# Designing a minibinder for a Pseudomonas SMI1/KNR4 family protein

The target is an SMI1/KNR4 family protein from Pseudomonas.

Target sequence: MTTPDEAPQAFTQFVTLFNTWPDSLGQLHLRESPADLTAIAEAPRAGIMSSYFQWIDFPDRPMIGGDFMLALYGPDDLPKAQEGWHATGDENPAWGWKDSFTVFADRHGDVLVYDRLDEHSAIFGSIQKRSFKVAANILALIRALEAGIAVQLNEFNDATCDDDDDYTPAFLSRVREVVGDVEGTDVDGFMRFFFE

Starting binder: MTDKEVLEKLLKNLKKAHKDLKRRGVDPDNYRLRIEFSRNENGELEVLSLYIGPDYNPFDEESDADIVVDISLSEFEEFIEELEEVIEEM

The predicted pose of the binder on its target:
Amino acid sequence: MTTPDEAPQAFTQFVTLFNTWPDSLGQLHLRESPADLTAIAEAPRAGIMSSYFQWIDFPDRPMIGGDFMLALYGPDDLPKAQEGWHATGDENPAWGWKDSFTVFADRHGDVLVYDRLDEHSAIFGSIQKRSFKVAANILALIRALEAGIAVQLNEFNDATCDDDDDYTPAFLSRVREVVGDVEGTDVDGFMRFFFE
Amino acid sequence: MTDKEVLEKLLKNLKKAHKDLKRRGVDPDNYRLRIEFSRNENGELEVLSLYIGPDYNPFDEESDADIVVDISLSEFEEFIEELEEVIEEM
Repeated sequence: MTTPDEAPQAFTQFVTLFNTWPDSLGQLHLRESPADLTAIAEAPRAGIMSSYFQWIDFPDRPMIGGDFMLALYGPDDLPKAQEGWHATGDENPAWGWKDSFTVFADRHGDVLVYDRLDEHSAIFGSIQKRSFKVAANILALIRALEAGIAVQLNEFNDATCDDDDDYTPAFLSRVREVVGDVEGTDVDGFMRFFFE
Repeated sequence: MTDKEVLEKLLKNLKKAHKDLKRRGVDPDNYRLRIEFSRNENGELEVLSLYIGPDYNPFDEESDADIVVDISLSEFEEFIEELEEVIEEM
């Protein structure tokens, strides 16, 4: 195992919370032994993103639901998840899209990616291949999600929208506040990916 | 979870997704909703997967799911209304 002590606690907490959240679809499982990623070219070779895939099992593409809807791809789904994203000539430095990006999560056709060639990769959101930083790494991302979902569930008790089903300024302001307090979050990128 | 609770959770998620996509102004004819359901060994309903996204879905190959819903986003409001009616009768 190459994961720092903080990472295993964070993954355990994320799995536990995901399975407890009332809006989740499917389940996550904490693995008893690390998955073998060597046959999966799209997977990272090392670093905390590799540990994320090694220790969490993602059966049938589980989904965070509610206001932070996000389908999560496990390592066995990564090859298929790249279909449509890496056509010849798609790399574009002006848009921030790279051939080394691996799509690992999806929100209505917008994706989260990491750079599989960088063991310290940030997590980027990408909307039609226009990419922007969301978090410094996967740990920061999952902690930000946990904080934001706690606002939805515990502070607002799902009363996050007005009569026109638009997110209220009060809800969005609180989410920005708690997410911005999580170390390693790019709060503007996070809010852009989920709410803008 | 009861079947009703599973469908209520799904309905909540679908309404949120539908509103988000309308707010973005996507072309509803180019977006798809795919839902896969199964019953487990105890007869309990499970949503195996939910896809909402562009018309191309790399995961829409043959499925082991018991029930598959596969509709365009333009059919979404009618589907939501039908789902609400089903839930009310449960």

All structures and binding effects here are computed rather than measured, so they may be mistaken.

## The binder's first helix and the loop after strand 2

Step 1. Is serine in place of the binder's Arg23 an upgrade over the starting design, our baseline?

Prediction: No, it's a sideways move. Arg23, on helix 1, forms a salt bridge with the target's Asp166, while serine makes no lasting contact. That bridge appears dispensable, and the baseline stays.

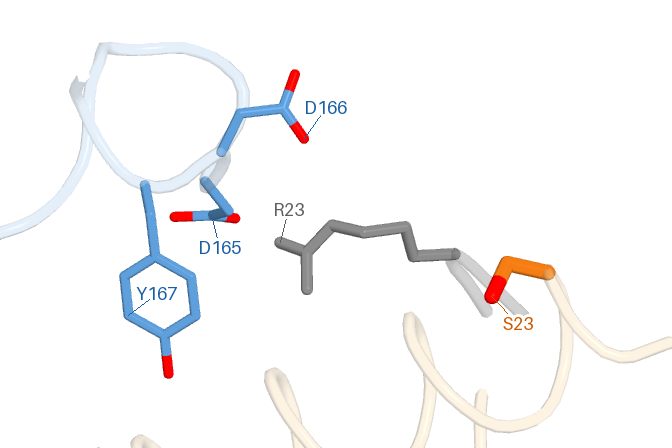
Serine in place of Arg23 near the target's Asp165, Asp166 and Tyr167, with the old side chain gray, the new one orange and target residues blue. Throughout, dashed lines are the polar contacts of just the one model drawn; the description keeps to bonds found in a majority of the models.

Step 2. With arginine in place of Lys12, leucine in place of Pro54 and asparagine in place of Pro58, is the binder stronger, weaker or unchanged?

Prediction: Unchanged. Arg12 keeps lysine's salt bridge to the target's Asp23 but loses the one to Asp158. The proline replacements only graze the target's Gly109, Lys80 and Glu83, where the prolines rested. These looser contacts seem tolerable, but none of the substitutions is adopted.

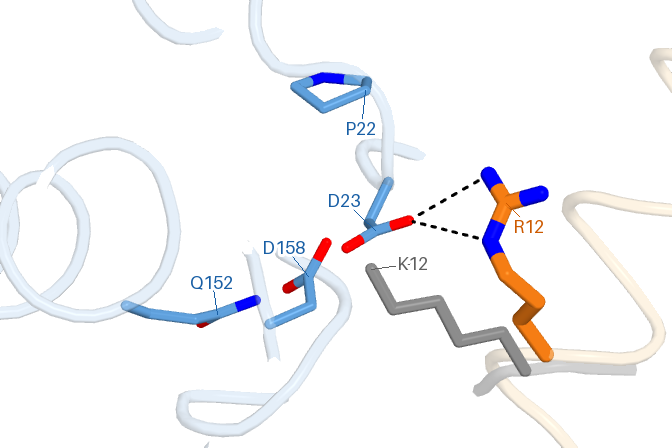
Arginine in place of Lys12, with the target's Pro22, Asp23, Gln152 and Asp158.

Step 3. Do valine in place of Lys12, asparagine in place of Leu48 and leucine in place of Phe59 reduce affinity?

Prediction: No, they leave it about as it is. Val12 gives up both salt bridges, and position 48 remains marginal. The loop's Phe59 lay against the target's Arg61, Tyr73, Asp77, Lys80 and Ala81, whereas leucine just brushes Lys80. The contacts do not explain why so much loss costs so little. The baseline stands.

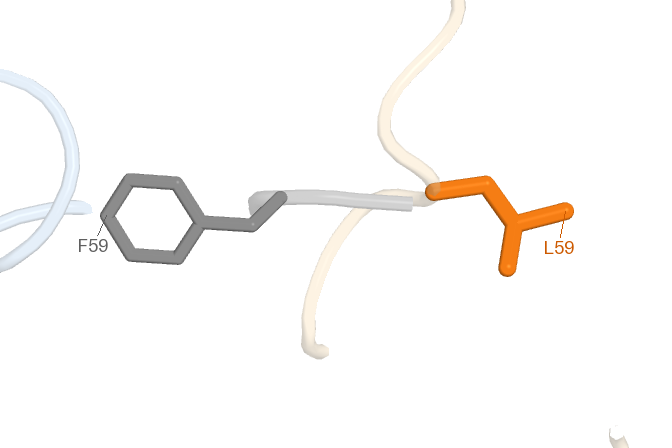
Leucine in place of Phe59, with the old binder overlaid on the new pose and no target residue near enough to draw.

Step 4. Which word fits binding with threonine in place of Lys9, arginine in place of Lys19 and phenylalanine in place of Arg23: stronger or weaker?

Prediction: Weaker, so the set is dropped. Arg19 takes over the bridge to the target's Asp166 that Phe23 cannot make. Thr9 loses lysine's hydrogen bonds to the backbone of the target's Pro22 and Ser24. That loss is a plausible cause, though the substitutions are not separated here.

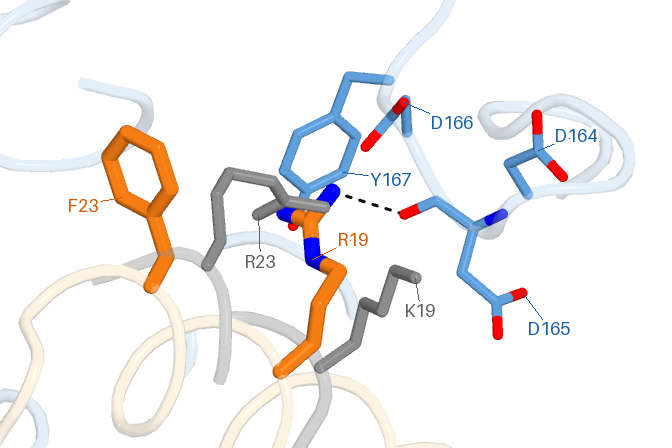
Arginine in place of Lys19 and phenylalanine in place of Arg23, with the target's Asp164, Asp165, Asp166 and Tyr167.

## Along strand 2

Step 5. What does isoleucine in place of Leu48 do to affinity?

Prediction: It leaves it essentially unchanged. Both side chains only skim the target's Asp60, and neither hydrocarbon can pair with its charge. Leucine stays.

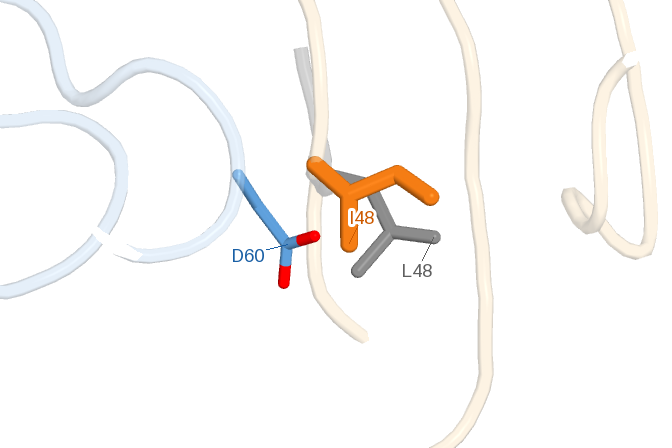
Isoleucine in place of Leu48, beside the target's Asp60.

Step 6. What is the call on histidine in place of Tyr51: keep, cut or indifferent?

Prediction: Keep; binding improves. Tyrosine had no stable contact, and histidine lightly touches the target's Asp106. Elsewhere, the binder's Lys19 trades a backbone hydrogen bond for a salt bridge to the target's Asp165, and its Asp20 gains a hydrogen bond to the target's Tyr167. A smaller polar ring may suit this acidic spot, but the benefit could be indirect. This design becomes the baseline.

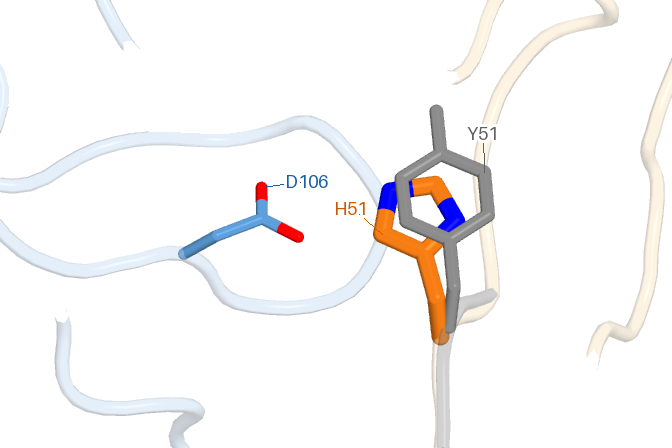
Histidine in place of Tyr51, beside the target's Asp106.

## Helix 1, strand 1 and the loop

Step 7. Are arginine in place of Ala17, histidine in place of Lys19 and arginine in place of Tyr31 an upgrade?

Prediction: No, they are a large downgrade and are discarded. Where alanine touched the target's Met69, Arg17 also presses against Met63 and His108, perhaps crowding a hydrophobic patch with charge. His19 exchanges a salt bridge for hydrogen bonds. On strand 1, Arg31 loses tyrosine's hydrogen bond to the target's His108 backbone. Any of these could contribute.

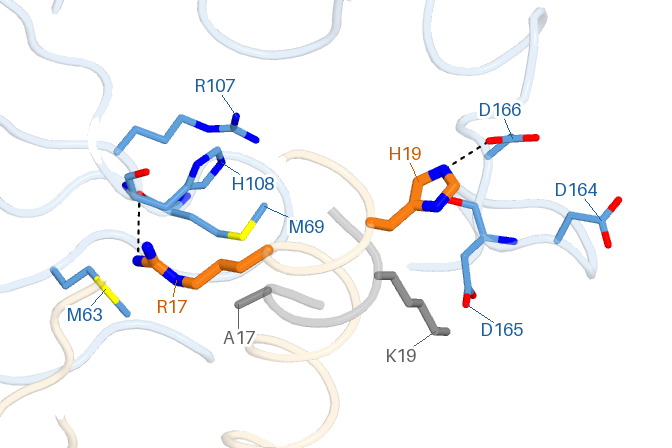
Arginine in place of Ala17 and histidine in place of Lys19, with the target's Met63, Met69, Arg107, His108 and Asp164 to Asp166.

Step 8. Where do phenylalanine in place of Lys16, valine in place of Tyr31 and arginine in place of Phe59 belong: stronger binder, weaker binder or no change?

Prediction: Weaker binder. Phe16 still lies against the target's Gly66 and Asp67, but loses the salt bridge to Asp67 and the hydrogen bond to Thr160. Val31 makes no lasting contact. Arg59 pairs with the target's Asp77 but sits near its like-charged Arg61. The blame cannot be divided, and the baseline holds.

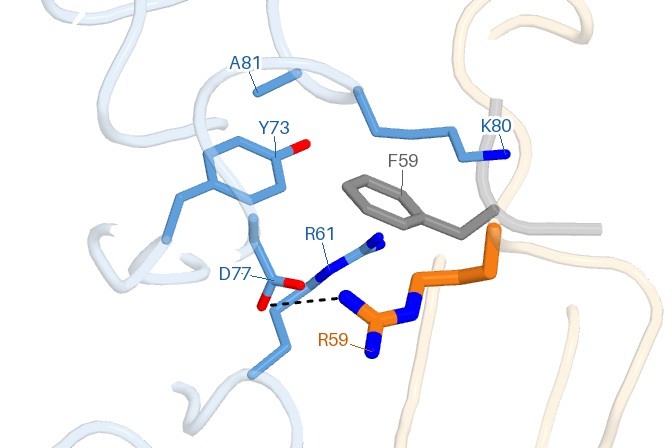
Arginine in place of Phe59, with the target's Arg61, Tyr73, Asp77, Lys80 and Ala81.

Step 9. Does asparagine in place of Lys9 reduce affinity?

Prediction: Yes, it reduces it. Lysine lies along the target's Asp23 and Leu25 and hydrogen-bonds to the Ser24 backbone. Asparagine manages only a backbone hydrogen bond to the target's Pro22. Threonine in step 4 was also short and uncharged, suggesting that this loop needs lysine's reach and perhaps its charge. Lys9 stays.

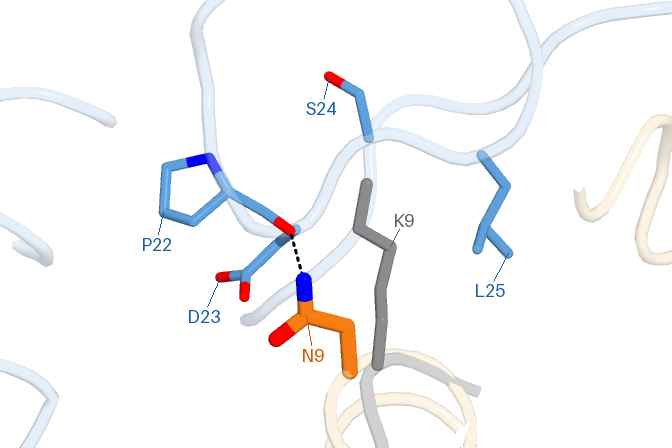
Asparagine in place of Lys9, with the target's Pro22, Asp23, Ser24 and Leu25.

## Strand 2 and helix 1

Step 10. Is binding stronger or weaker with arginine in place of Glu46?

Prediction: Neither; about equal. On strand 2, neither side chain holds a contact with the target, which probably explains why reversing the charge matters little. The baseline is retained.

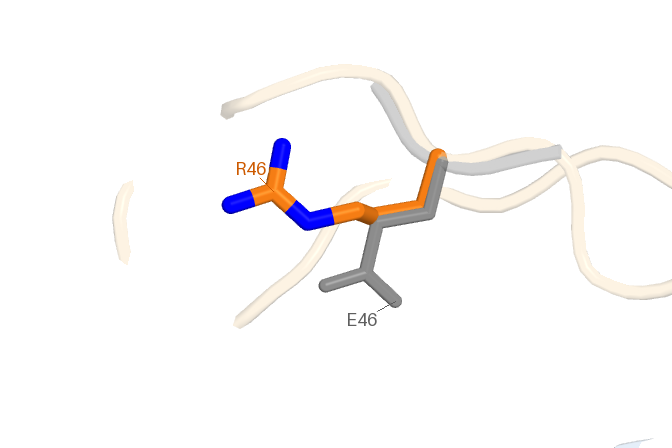
Arginine in place of Glu46, with no target residue within drawing range.

Step 11. What do isoleucine in place of Lys12, asparagine in place of Leu21 and arginine in place of Tyr31 do to affinity?

Prediction: They lower it sharply and are rejected. Ile12 loses the bridges to the target's Asp23 and Asp158, although a similar loss was tolerated in step 3. Asn21 gives up leucine's snug fit against the target's His108, and Arg31 again loses the bond to that residue's backbone. Both steep drops include Arg31, which makes it a suspect without isolating it.

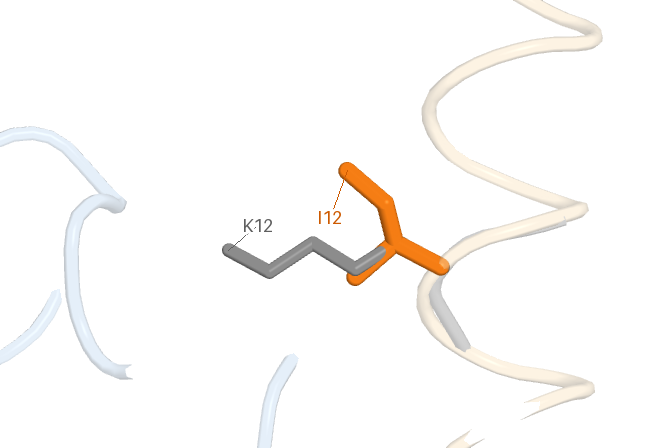
Isoleucine in place of Lys12, with the old binder overlaid on the new pose and no target residue near enough to draw.

Step 12. What is the call on glutamate in place of Asp20, arginine in place of Glu46 and arginine in place of Leu48: keep, cut or indifferent?

Prediction: Keep; binding improves. Glu20 preserves the links to the target's Arg107 and Tyr167 and, being longer, adds a hydrogen bond to His108, despite nearing the like-charged Asp67. Both arginines form salt bridges with the target's Asp60, which leucine merely leaned on. The Arg48 backbone also hydrogen-bonds to that of the target's Arg61. Arg46 alone made no difference in step 10, so the gain probably needs at least one of the others. All three join the baseline.

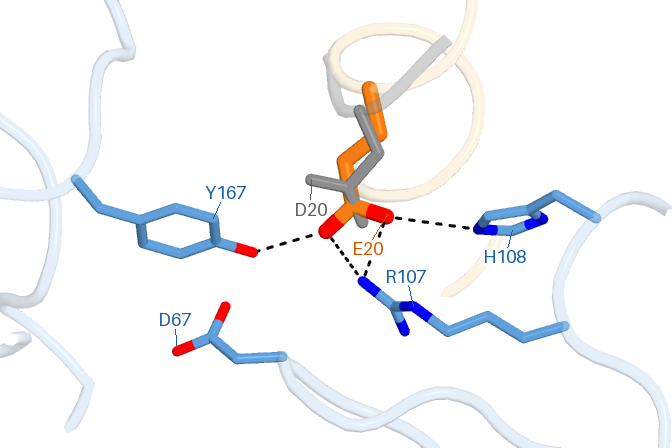
Glutamate in place of Asp20, with the target's Asp67, Arg107, His108 and Tyr167.

## The loops and the strand edge

Step 13. Is serine in place of Glu41 an upgrade?

Prediction: No, it's a sideways move. This loop position makes no stable target contact with either side chain. The binder's Arg23 regains its bridge to the target's Asp166, lost in step 12, without evident benefit. Glu41 stays.

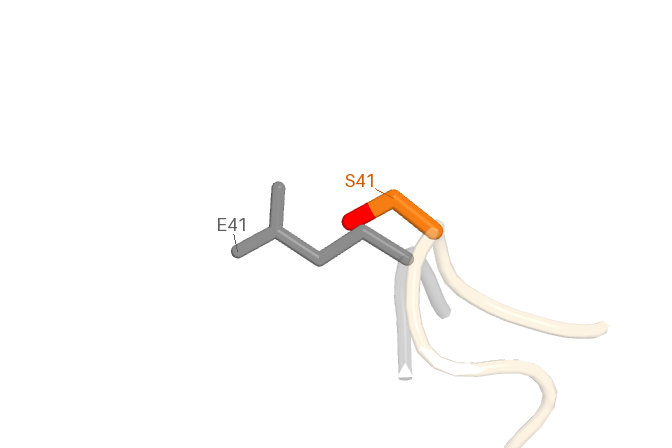
Serine in place of Glu41, with no target residue close enough to show.

Step 14. With phenylalanine in place of Asn13, alanine in place of Arg48 and glutamate in place of Phe59, is the binder stronger, weaker or unchanged?

Prediction: Weaker. Phe13 spreads over the target's Leu25, Met63, Gly65 and Met69, but sacrifices asparagine's hydrogen bonds to the Asp23 and Gly66 backbone. Ala48 loses its bonds to the target's Asp60 and Arg61, and Glu59 only grazes the target's Lys80. The added hydrophobic contact apparently cannot offset these losses, and the baseline remains.

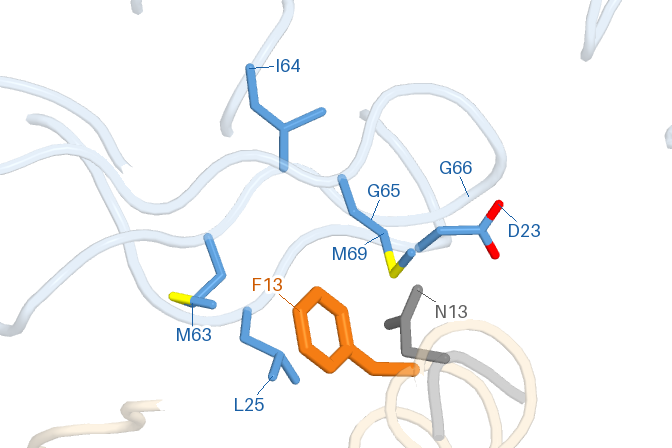
Phenylalanine in place of Asn13, with the target's Asp23, Leu25, Met63, Ile64, Gly65, Gly66 and Met69.

Step 15. Do alanine in place of Glu20, asparagine in place of Arg48 and threonine in place of Pro54 reduce affinity?

Prediction: Yes, they reduce it, so none is kept. Ala20 loses the bonds to the target's Arg107, His108 and Tyr167. Asn48 touches the target's Asp60 without a salt bridge, and Thr54 leaves the target's Gly109. This fits the inference that position 20, position 48 or both supplied the gain in step 12.

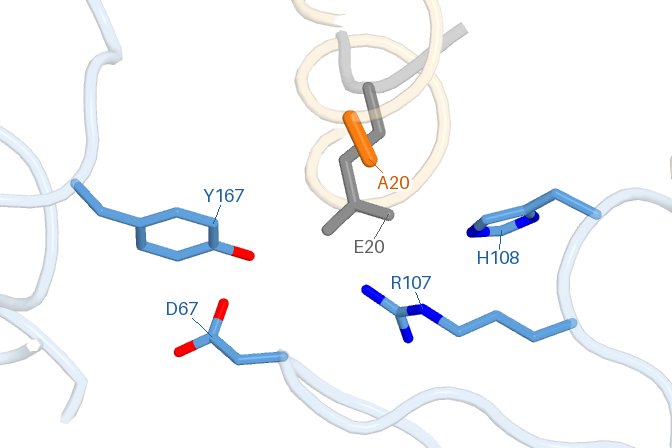
Alanine in place of Glu20, with the target's Asp67, Arg107, His108 and Tyr167.

Step 16. Is binding stronger or weaker with lysine in place of Ser49?

Prediction: Neither; about equal. Serine only brushed the target's Arg61. Lysine rests against it, despite their like charges, and gains a backbone hydrogen bond with the target's Asp60. Meanwhile, the binder's Arg46 loses its salt bridge and Arg48 its backbone bond. Gains and losses may cancel, and Ser49 stays.

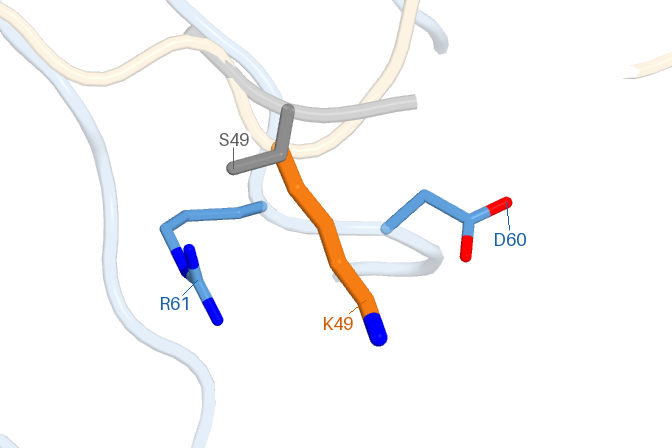
Lysine in place of Ser49, with the target's Asp60 and Arg61.

## The whole interface

The best design comes from step 12 and carries Glu20, Arg46, Arg48 and His51. It is predicted to bind better than the start, with a confidently modelled interface.

Final binder: MTDKEVLEKLLKNLKKAHKELKRRGVDPDNYRLRIEFSRNENGELRVRSLHIGPDYNPFDEESDADIVVDISLSEFEEFIEELEEVIEEM

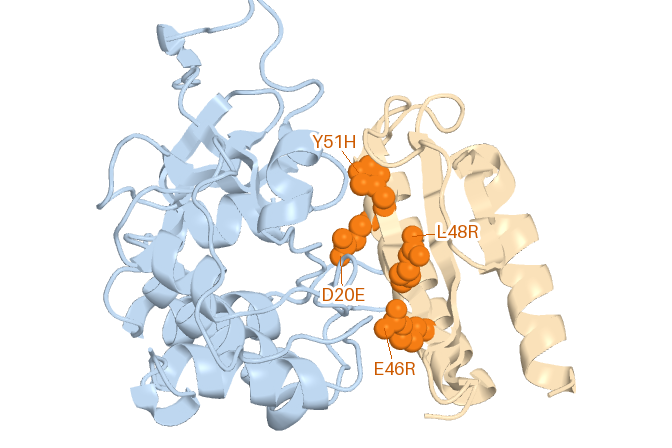
The final complex, with the target pale blue, the binder pale orange and side chains that differ from the start as orange spheres.

The predictions favor a helix that offers long, positive side chains to the target's acidic loops. The binder's Lys9, along the target's Pro22 to Leu25, has the clearest support. Its Asn13 bonds to the target's backbone, and its Lys16 pairs with the target's Asp67. Around the target's Arg107 and His108, the favored binder has an acidic Glu20, a hydrophobic Leu21 and a hydrogen-bonding Tyr31, though none was tested alone.

On strand 2, the predictions favor histidine at binder position 51 and arginines facing the target's Asp60, especially at 48. The binder's Leu50, never varied, covers the target's Leu25 and Met63. Binder positions 12, 23, 41 and 49 look more forgiving.

The predictions argue against shortening Lys9. With less certainty, because these substitutions came in groups, they also discourage replacing Tyr31, putting a bulky charge at 17 or a charge at 59, and trading the polar contacts at 13 and 16 for aromatic rings.